User: The target is a DUF1934 family protein from Macrococcus.

Target sequence: MNVWVTTEQKVDQNNEVKTYRNEVEGTLKQRRVPYISYTEVLDAEQVEVRVKMDIEGIRITRHGAIRMDFLFVYGTTTQNVYTTPAGRSVMDVTTTKLDYKAWDSGGRLVIHYKLSEHGADLGQFKYQLDYKEITI

Starting minibinder sequence: PSLRKRILNLYRQVLVLLMAMGSNNPVMLKVIKLLVKVKRLFLAYKAKYGDSDSDSDDGDDDSELNAIYSSLLKEYRSIYQEFEDSVSQ

All structures and mutation effects here are computed, not measured in experiments.

What does arginine in place of the binder's Met28 do?

Expert: Predicted binding is unchanged. Met28, in helix 2, rests against the target's Ile66. Arginine lies against target Leu42 instead, near the like charge of Arg62. Elsewhere, binder Arg12 gains a salt bridge to target Glu117 while binder Ser23 loses contacts, so gains and losses may cancel. The starting design remains the template, the best design so far, on which each step builds.

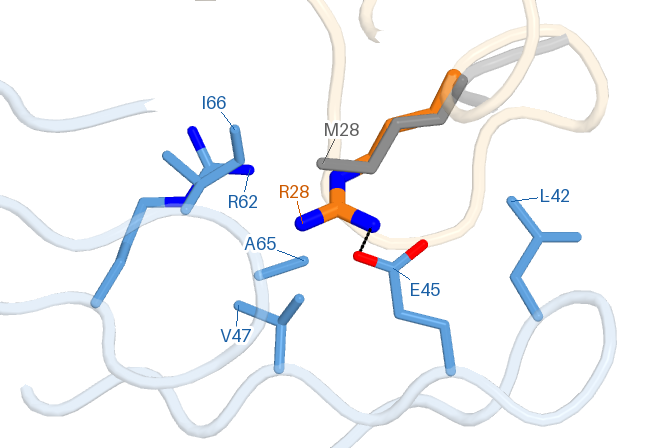
Arginine (orange) in place of Met28 (gray), with target residues including Leu42, Arg62 and Ile66 in blue. Dashes in these pictures mark polar contacts in a single prediction; some don't hold up in repeat predictions, and the text doesn't count them.

User: What about histidine in place of Leu15?

Expert: This mutation is computed to be unfavorable. Leu15, in helix 1, sits against the target's Tyr82 and Met91. A rigid, polar ring may fit there less well than an aliphatic chain, but the variant has no reliable pose to confirm that. Leucine stays.

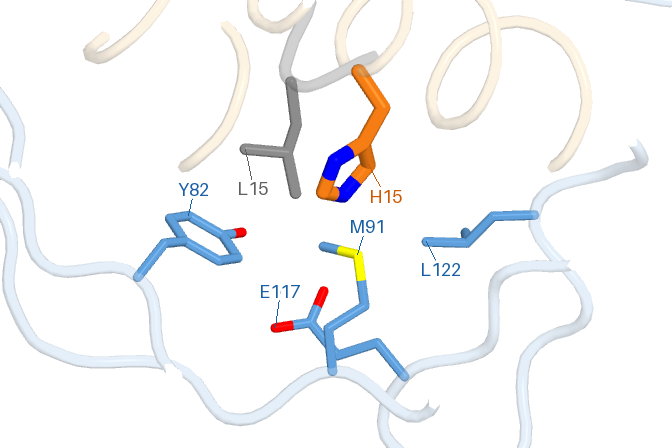
Histidine in place of Leu15, near target Tyr82 and Met91.

User: And asparagine in place of Leu35, with phenylalanine in place of Tyr80?

Expert: The pair is predicted to be tolerated, without gain. In helix 2, Leu35 touches the target's Thr84 and Ala86, and asparagine trades that packing for a hydrogen bond to Thr84. In helix 3, Phe80 meets target Lys18 as tyrosine does, suggesting that the ring suffices for this contact. Neither mutation is kept.

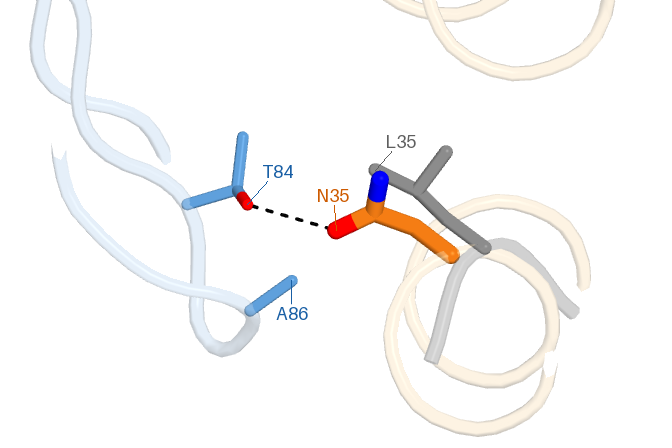
Asparagine in place of Leu35, beside target Thr84 and Ala86.

User: How does phenylalanine in place of Asn24 fare?

Expert: It leaves predicted binding about the same. Asn24, in the loop after helix 1, hydrogen-bonds to the target's Asn22 and touches Glu40. Phenylalanine loses the bond but lies against Asn22, while binder Met28 gains contact with target Leu42. The new packing may offset the loss, and the template stands.

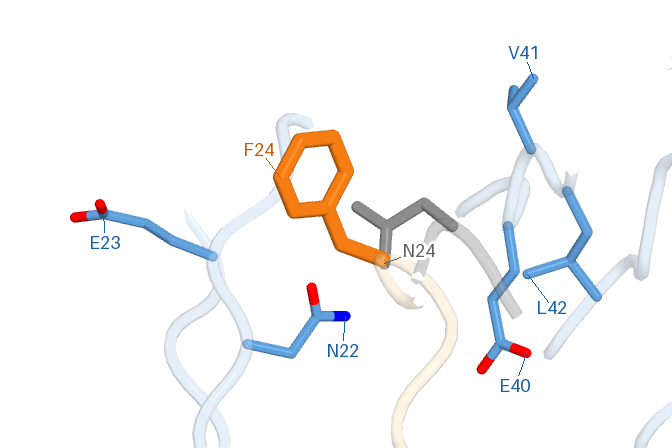
Phenylalanine in place of Asn24, near target Asn22 and Glu40.

User: What happens with glutamate in place of Lys39?

Expert: Predicted binding is reduced, so lysine stays. From helix 2, Lys39 touches the target's Ala86 and hydrogen-bonds to its backbone. Glutamate reverses the charge and cannot donate such a bond. That is a plausible cause, although the variant cannot be placed with confidence.

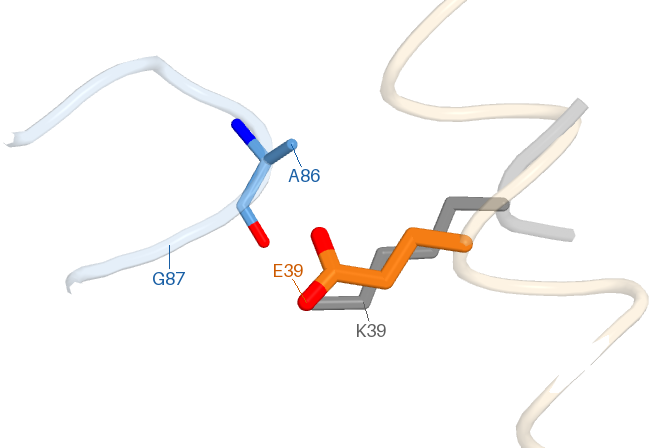
Glutamate in place of Lys39, beside target Ala86 and Gly87.

User: What about isoleucine in place of Val16, plus arginine in place of Met28?

Expert: Together they are predicted to impair binding and are dropped. Val16 nestles among the target's Gln13, Leu122 and Phe125, and Met28 meets target Ile66; the new contacts are uncertain. Since arginine alone is tolerated, suspicion falls on isoleucine or the combination. An extra methyl group may crowd a snug site.

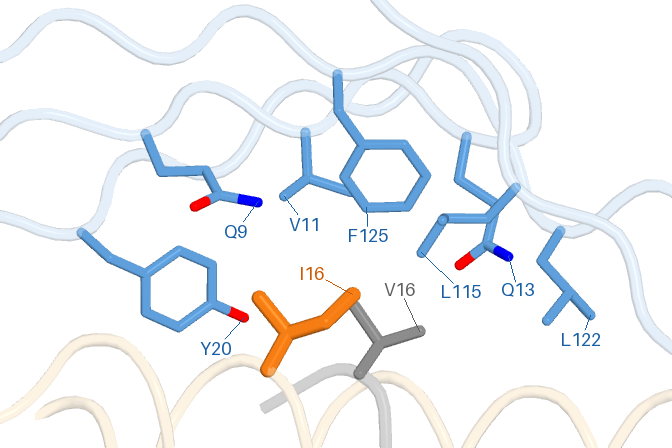
Isoleucine in place of Val16, among target Gln13, Leu122 and Phe125.

User: And phenylalanine in place of Arg12, with methionine in place of Lys39?

Expert: This step is computed to be unfavorable. Arg12, in helix 1, lies along the target's Ala120 and Leu122, while Lys39 bonds to the backbone of target Ala86. Both mutations remove a positive charge and a hydrogen-bond donor. No dependable pose emerges, and this step cannot separate their effects. The template stays.

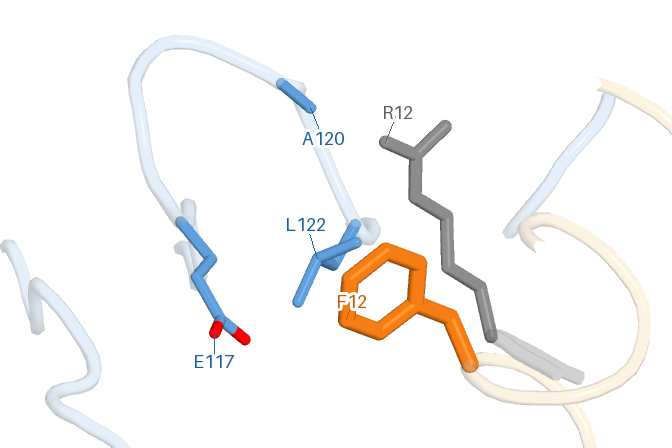
Phenylalanine in place of Arg12, near target Glu117, Ala120 and Leu122.

User: What comes of lysine in place of Tyr11 and aspartate in place of Leu18?

Expert: Predicted binding is essentially unchanged. Tyr11 only grazes the target's Tyr82, whereas lysine forms a salt bridge with target Glu117. Also in helix 1, Leu18 touches target Ile66, whereas aspartate packs against and hydrogen-bonds to Tyr82. These polar contacts may repay the lost hydrophobic one, but neither mutation is carried forward.

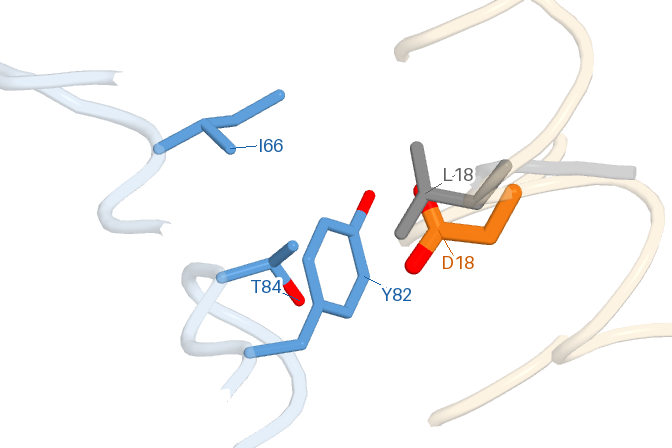
Aspartate in place of Leu18, with target Ile66, Tyr82 and Thr84.

User: How about tyrosine in place of Ala20 and leucine in place of Ser23?

Expert: They are predicted to be tolerated, with no net benefit. The binder's Ala20 touches the target's Tyr20, and the larger tyrosine also reaches target Val11 and Phe125. In the loop, Ser23 hydrogen-bonds to target Glu40 and Arg62, while leucine merely brushes the surface. A gain at one site may mask a loss at the other. The template is retained.

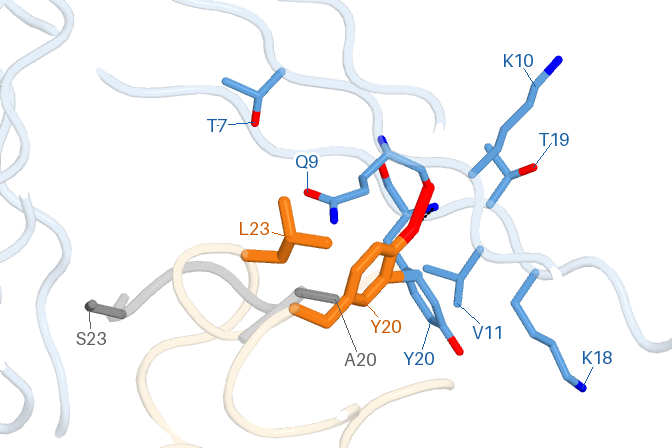
Tyrosine in place of Ala20 and leucine in place of Ser23, with target Gln9, Val11 and Tyr20.

User: What does phenylalanine in place of Arg12 do alone?

Expert: It is predicted to be damaging even with Lys39 intact, and is discarded. Its pose is uncertain. Arginine's flexible chain can lie along the target's Ala120 and Leu122 with its charge near Glu117, a combination that a rigid, neutral ring probably cannot reproduce.

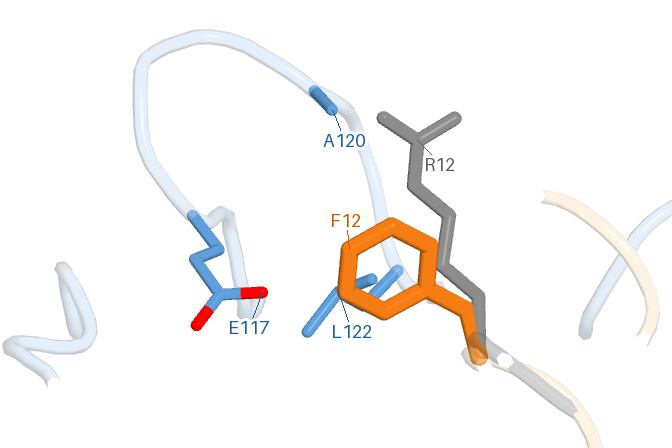
Phenylalanine in place of Arg12, overlaid on the template's pose near target Glu117, Ala120 and Leu122.

User: And phenylalanine in place of Met28?

Expert: Predicted binding is greatly improved, and this variant becomes the template. Phenylalanine rests on the target's Ile66, as methionine does. Binder Met19 shifts from target Met68 to Leu115, but that also occurs in neutral steps, so the contacts do not explain so large a gain. Perhaps a broad, rigid ring covers this hydrophobic patch better than flexible methionine or arginine.

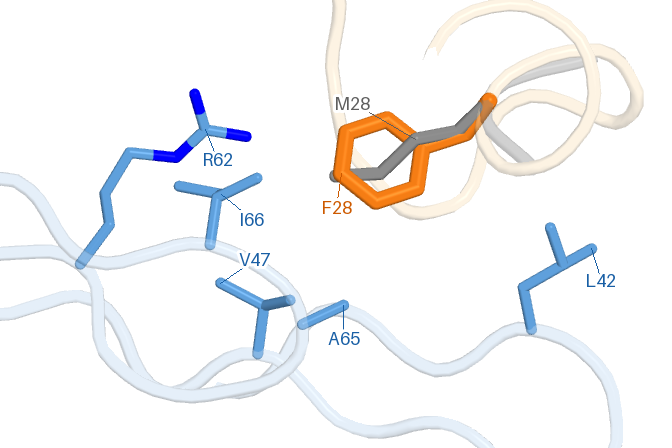
Phenylalanine in place of Met28, near target Val47, Ala65 and Ile66.

User: What about isoleucine in place of Arg12, with lysine in place of Ile32?

Expert: The pair is computed to be strongly unfavorable and is not kept. In the template, Arg12 touches the target's Leu122, and Ile32, in helix 2, covers target Ile66 and Pro85. The variant has no trustworthy pose. Putting a charge on that nonpolar patch could be costly, as could losing arginine, but their shares are unknown.

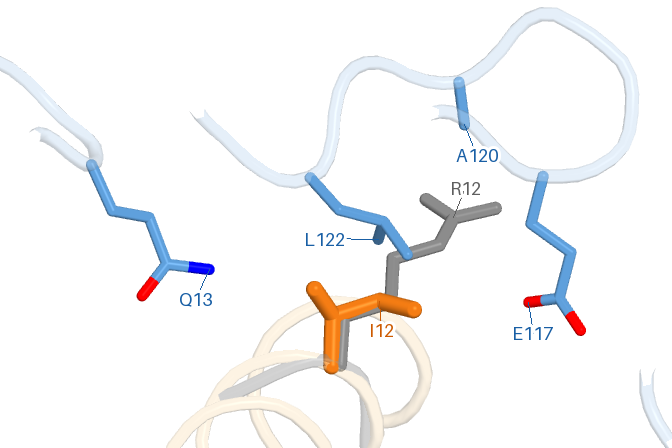
Isoleucine in place of Arg12, overlaid on the template's pose near target Glu117 and Leu122.

User: How do phenylalanine in place of Ile32 and valine in place of Leu35 fare?

Expert: They are predicted to impair binding. Phe32 keeps the target's Ile66 and Pro85 and adds Ala65, while the shorter Val35 keeps target Ala86 but loses Thr84. Nearby, binder Leu29 and Val36 lose contacts too. Helix 2 may sit less well, though neither mutation can be singled out. Both are dropped.

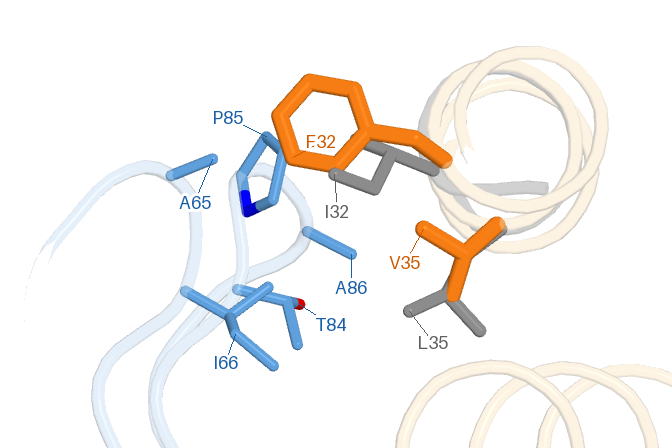
Phenylalanine in place of Ile32 and valine in place of Leu35, with target Ile66, Thr84, Pro85 and Ala86.

User: What does tyrosine in place of Phe83 do?

Expert: It is predicted to be advantageous and joins the template. The ring, in helix 3, still lies against the target's Tyr20, and the added hydroxyl hydrogen-bonds to the backbone of target Arg21. Binder Tyr80 also gains contact with Tyr20, and binder Leu18 with target Thr84. A polar link to this strand may help seat the helix.

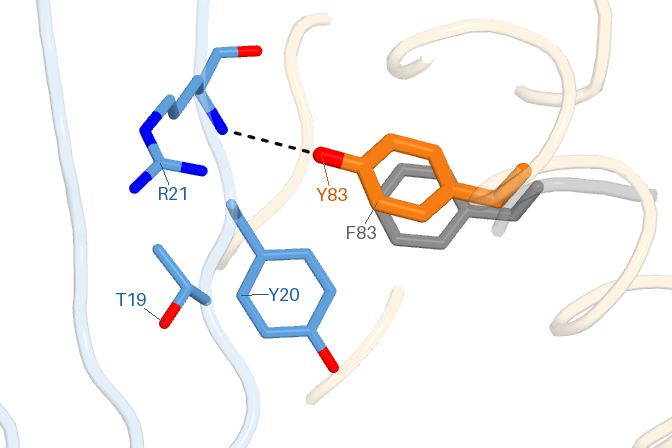
Tyrosine in place of Phe83, beside target Tyr20 and Arg21.

User: And isoleucine in place of Asn24?

Expert: Predicted binding is reduced, so asparagine stays. Isoleucine still touches the target's Glu40 but loses the hydrogen bond to Asn22, and binder Leu18 leaves target Thr84. Phenylalanine loses the same bond without penalty on the starting design, so the trouble may be how a beta-branched side chain fits this loop.

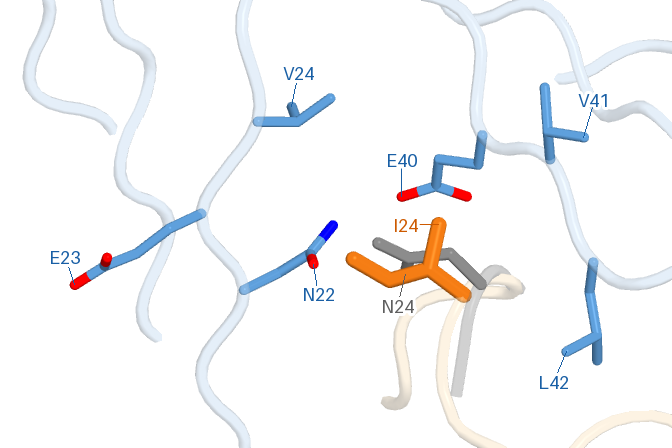
Isoleucine in place of Asn24, near target Asn22 and Glu40.

User: What about asparagine in place of Tyr83?

Expert: This mutation is computed to be neutral. It gives up tyrosine's contacts with the target's Tyr20 and Arg21 and makes a backbone hydrogen bond with target Lys18. Elsewhere, binder Arg12 pairs with target Glu117, and binder Met19 bonds to target Tyr82. Such gains may compensate, so the ring appears replaceable. The template keeps Tyr83.

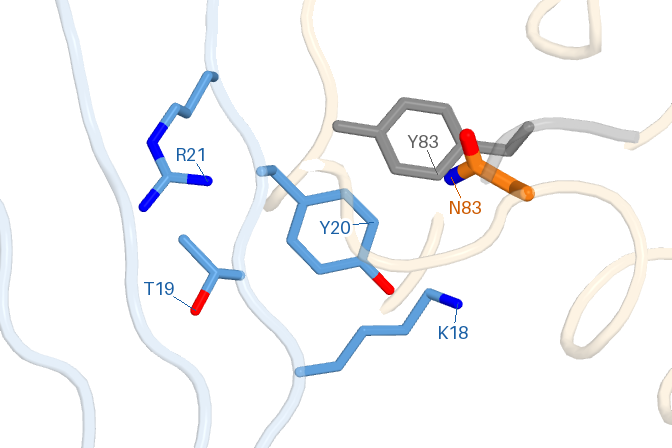
Asparagine in place of Tyr83, beside target Lys18, Tyr20 and Arg21.

User: What happens with phenylalanine in place of Leu17 and alanine in place of Ser23?

Expert: The pair is predicted to improve binding, and both enter the template. Phe17 meets the target's Tyr20 as leucine does, perhaps with better aromatic packing. Ala23 loses serine's side-chain hydrogen bond to target Glu40 but keeps the backbone bond and the packing against Glu40 and Val47. Binder Leu15 and Met19 also gain backbone hydrogen bonds to target Tyr82. Neither mutation can be credited alone.

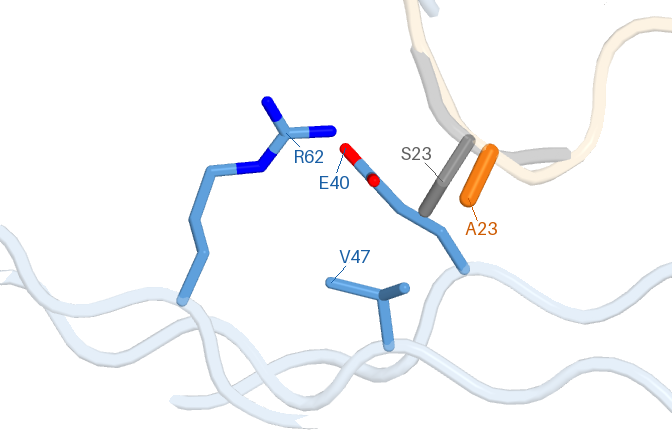
Alanine in place of Ser23, with target Glu40, Val47 and Arg62.

User: How does phenylalanine in place of Leu18 fare?

Expert: It is computed to be unfavorable. The ring touches the target's Ile66 and Thr84, just as leucine does, but binder Leu15 and Met19 lose their backbone bonds to target Tyr82. Despite some new contacts elsewhere, the extra bulk may nudge helix 1 out of its better position. Leucine stays.

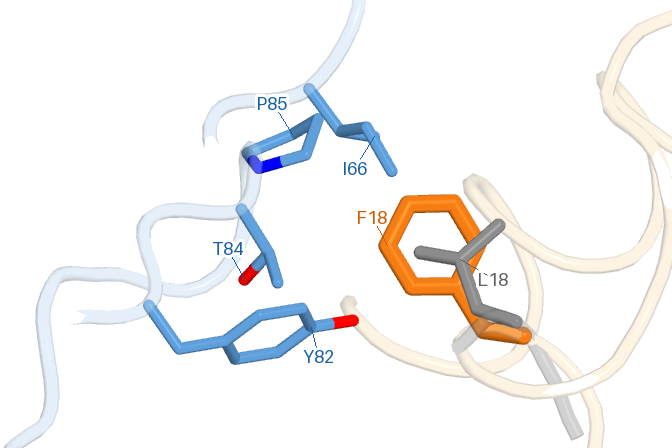
Phenylalanine in place of Leu18, among target Ile66, Tyr82 and Thr84.

User: And lysine in place of Leu15?

Expert: Predicted binding is unchanged, as is the template. Lysine preserves leucine's contacts with the target's Tyr82 and Met91, and adds a hydrogen bond to Ser89 and a salt bridge to Glu117. Its aliphatic stem probably imitates leucine in a way histidine cannot. The cost of stripping water from its charge, or packing lost by binder Met19 and Phe28, may cancel the gains.

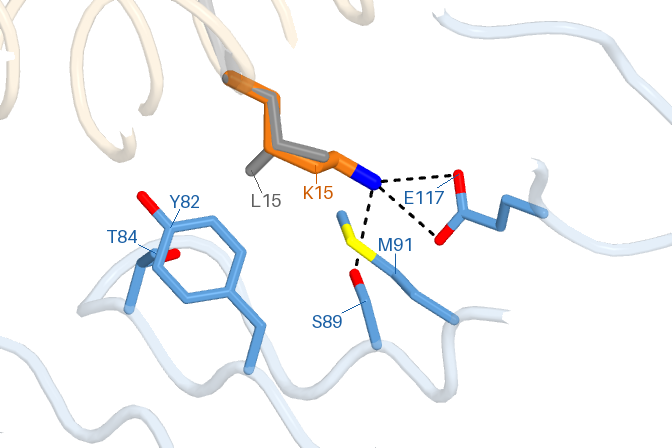
Lysine in place of Leu15, with target Tyr82, Ser89, Met91 and Glu117.

User: Which design is best overall?

Expert: It has phenylalanine in place of both Leu17 and Met28, alanine in place of Ser23, and tyrosine in place of Phe83. Its predicted binding is greatly improved over the start, and its interface is modelled with confidence.

Final sequence: PSLRKRILNLYRQVLVFLMAMGANNPVFLKVIKLLVKVKRLFLAYKAKYGDSDSDSDDGDDDSELNAIYSSLLKEYRSIYQEYEDSVSQ

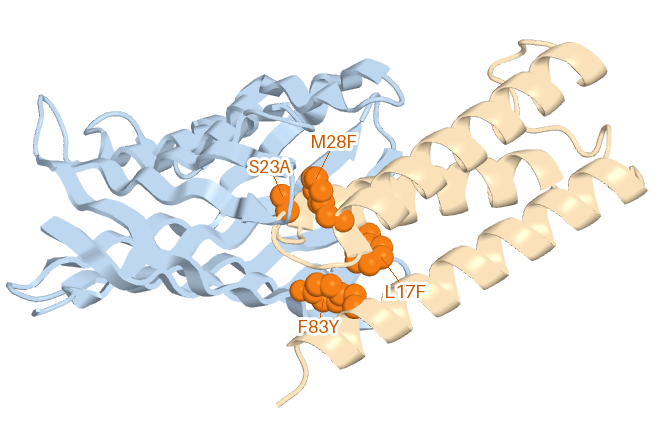
The whole final complex, with the target pale blue, the binder pale orange and side chains that differ from the start as orange spheres.

User: What does this target want from a binder?

Expert: The predictions favor a largely hydrophobic face edged with hydrogen bonds. On helix 1, binder Leu15, Val16, Leu18 and Met19 cover the target's surface around Tyr82 and Phe125. Position 15 suits an aliphatic chain, even one with a charged tip, and position 12 favors arginine over phenylalanine.

On helix 2, phenylalanine at 28, against target Ile66, gives the clearest predicted gain. Binder Ile32, Leu35 and Val36 cover the target's stretch from Thr84 to Ala86, where binder Lys39 supplies a hydrogen-bond donor.

Binder Phe17, Tyr80 and Tyr83 gather around the target's Tyr20, although asparagine also serves at 83. In the binder's loop, a small residue at 23 preserves the backbone bond to target Glu40, and position 24 accepts asparagine or phenylalanine.

The predictions disfavor phenylalanine at 12 or 18, histidine at 15, isoleucine at 24 and glutamate at 39. Isoleucine at 12 or 16, lysine or phenylalanine at 32, valine at 35 and methionine at 39 are suspect only from paired mutations. Added bulk or a new salt bridge is not enough in itself to improve predicted binding; the favored side chains fit their own site while preserving most of the neighboring contacts.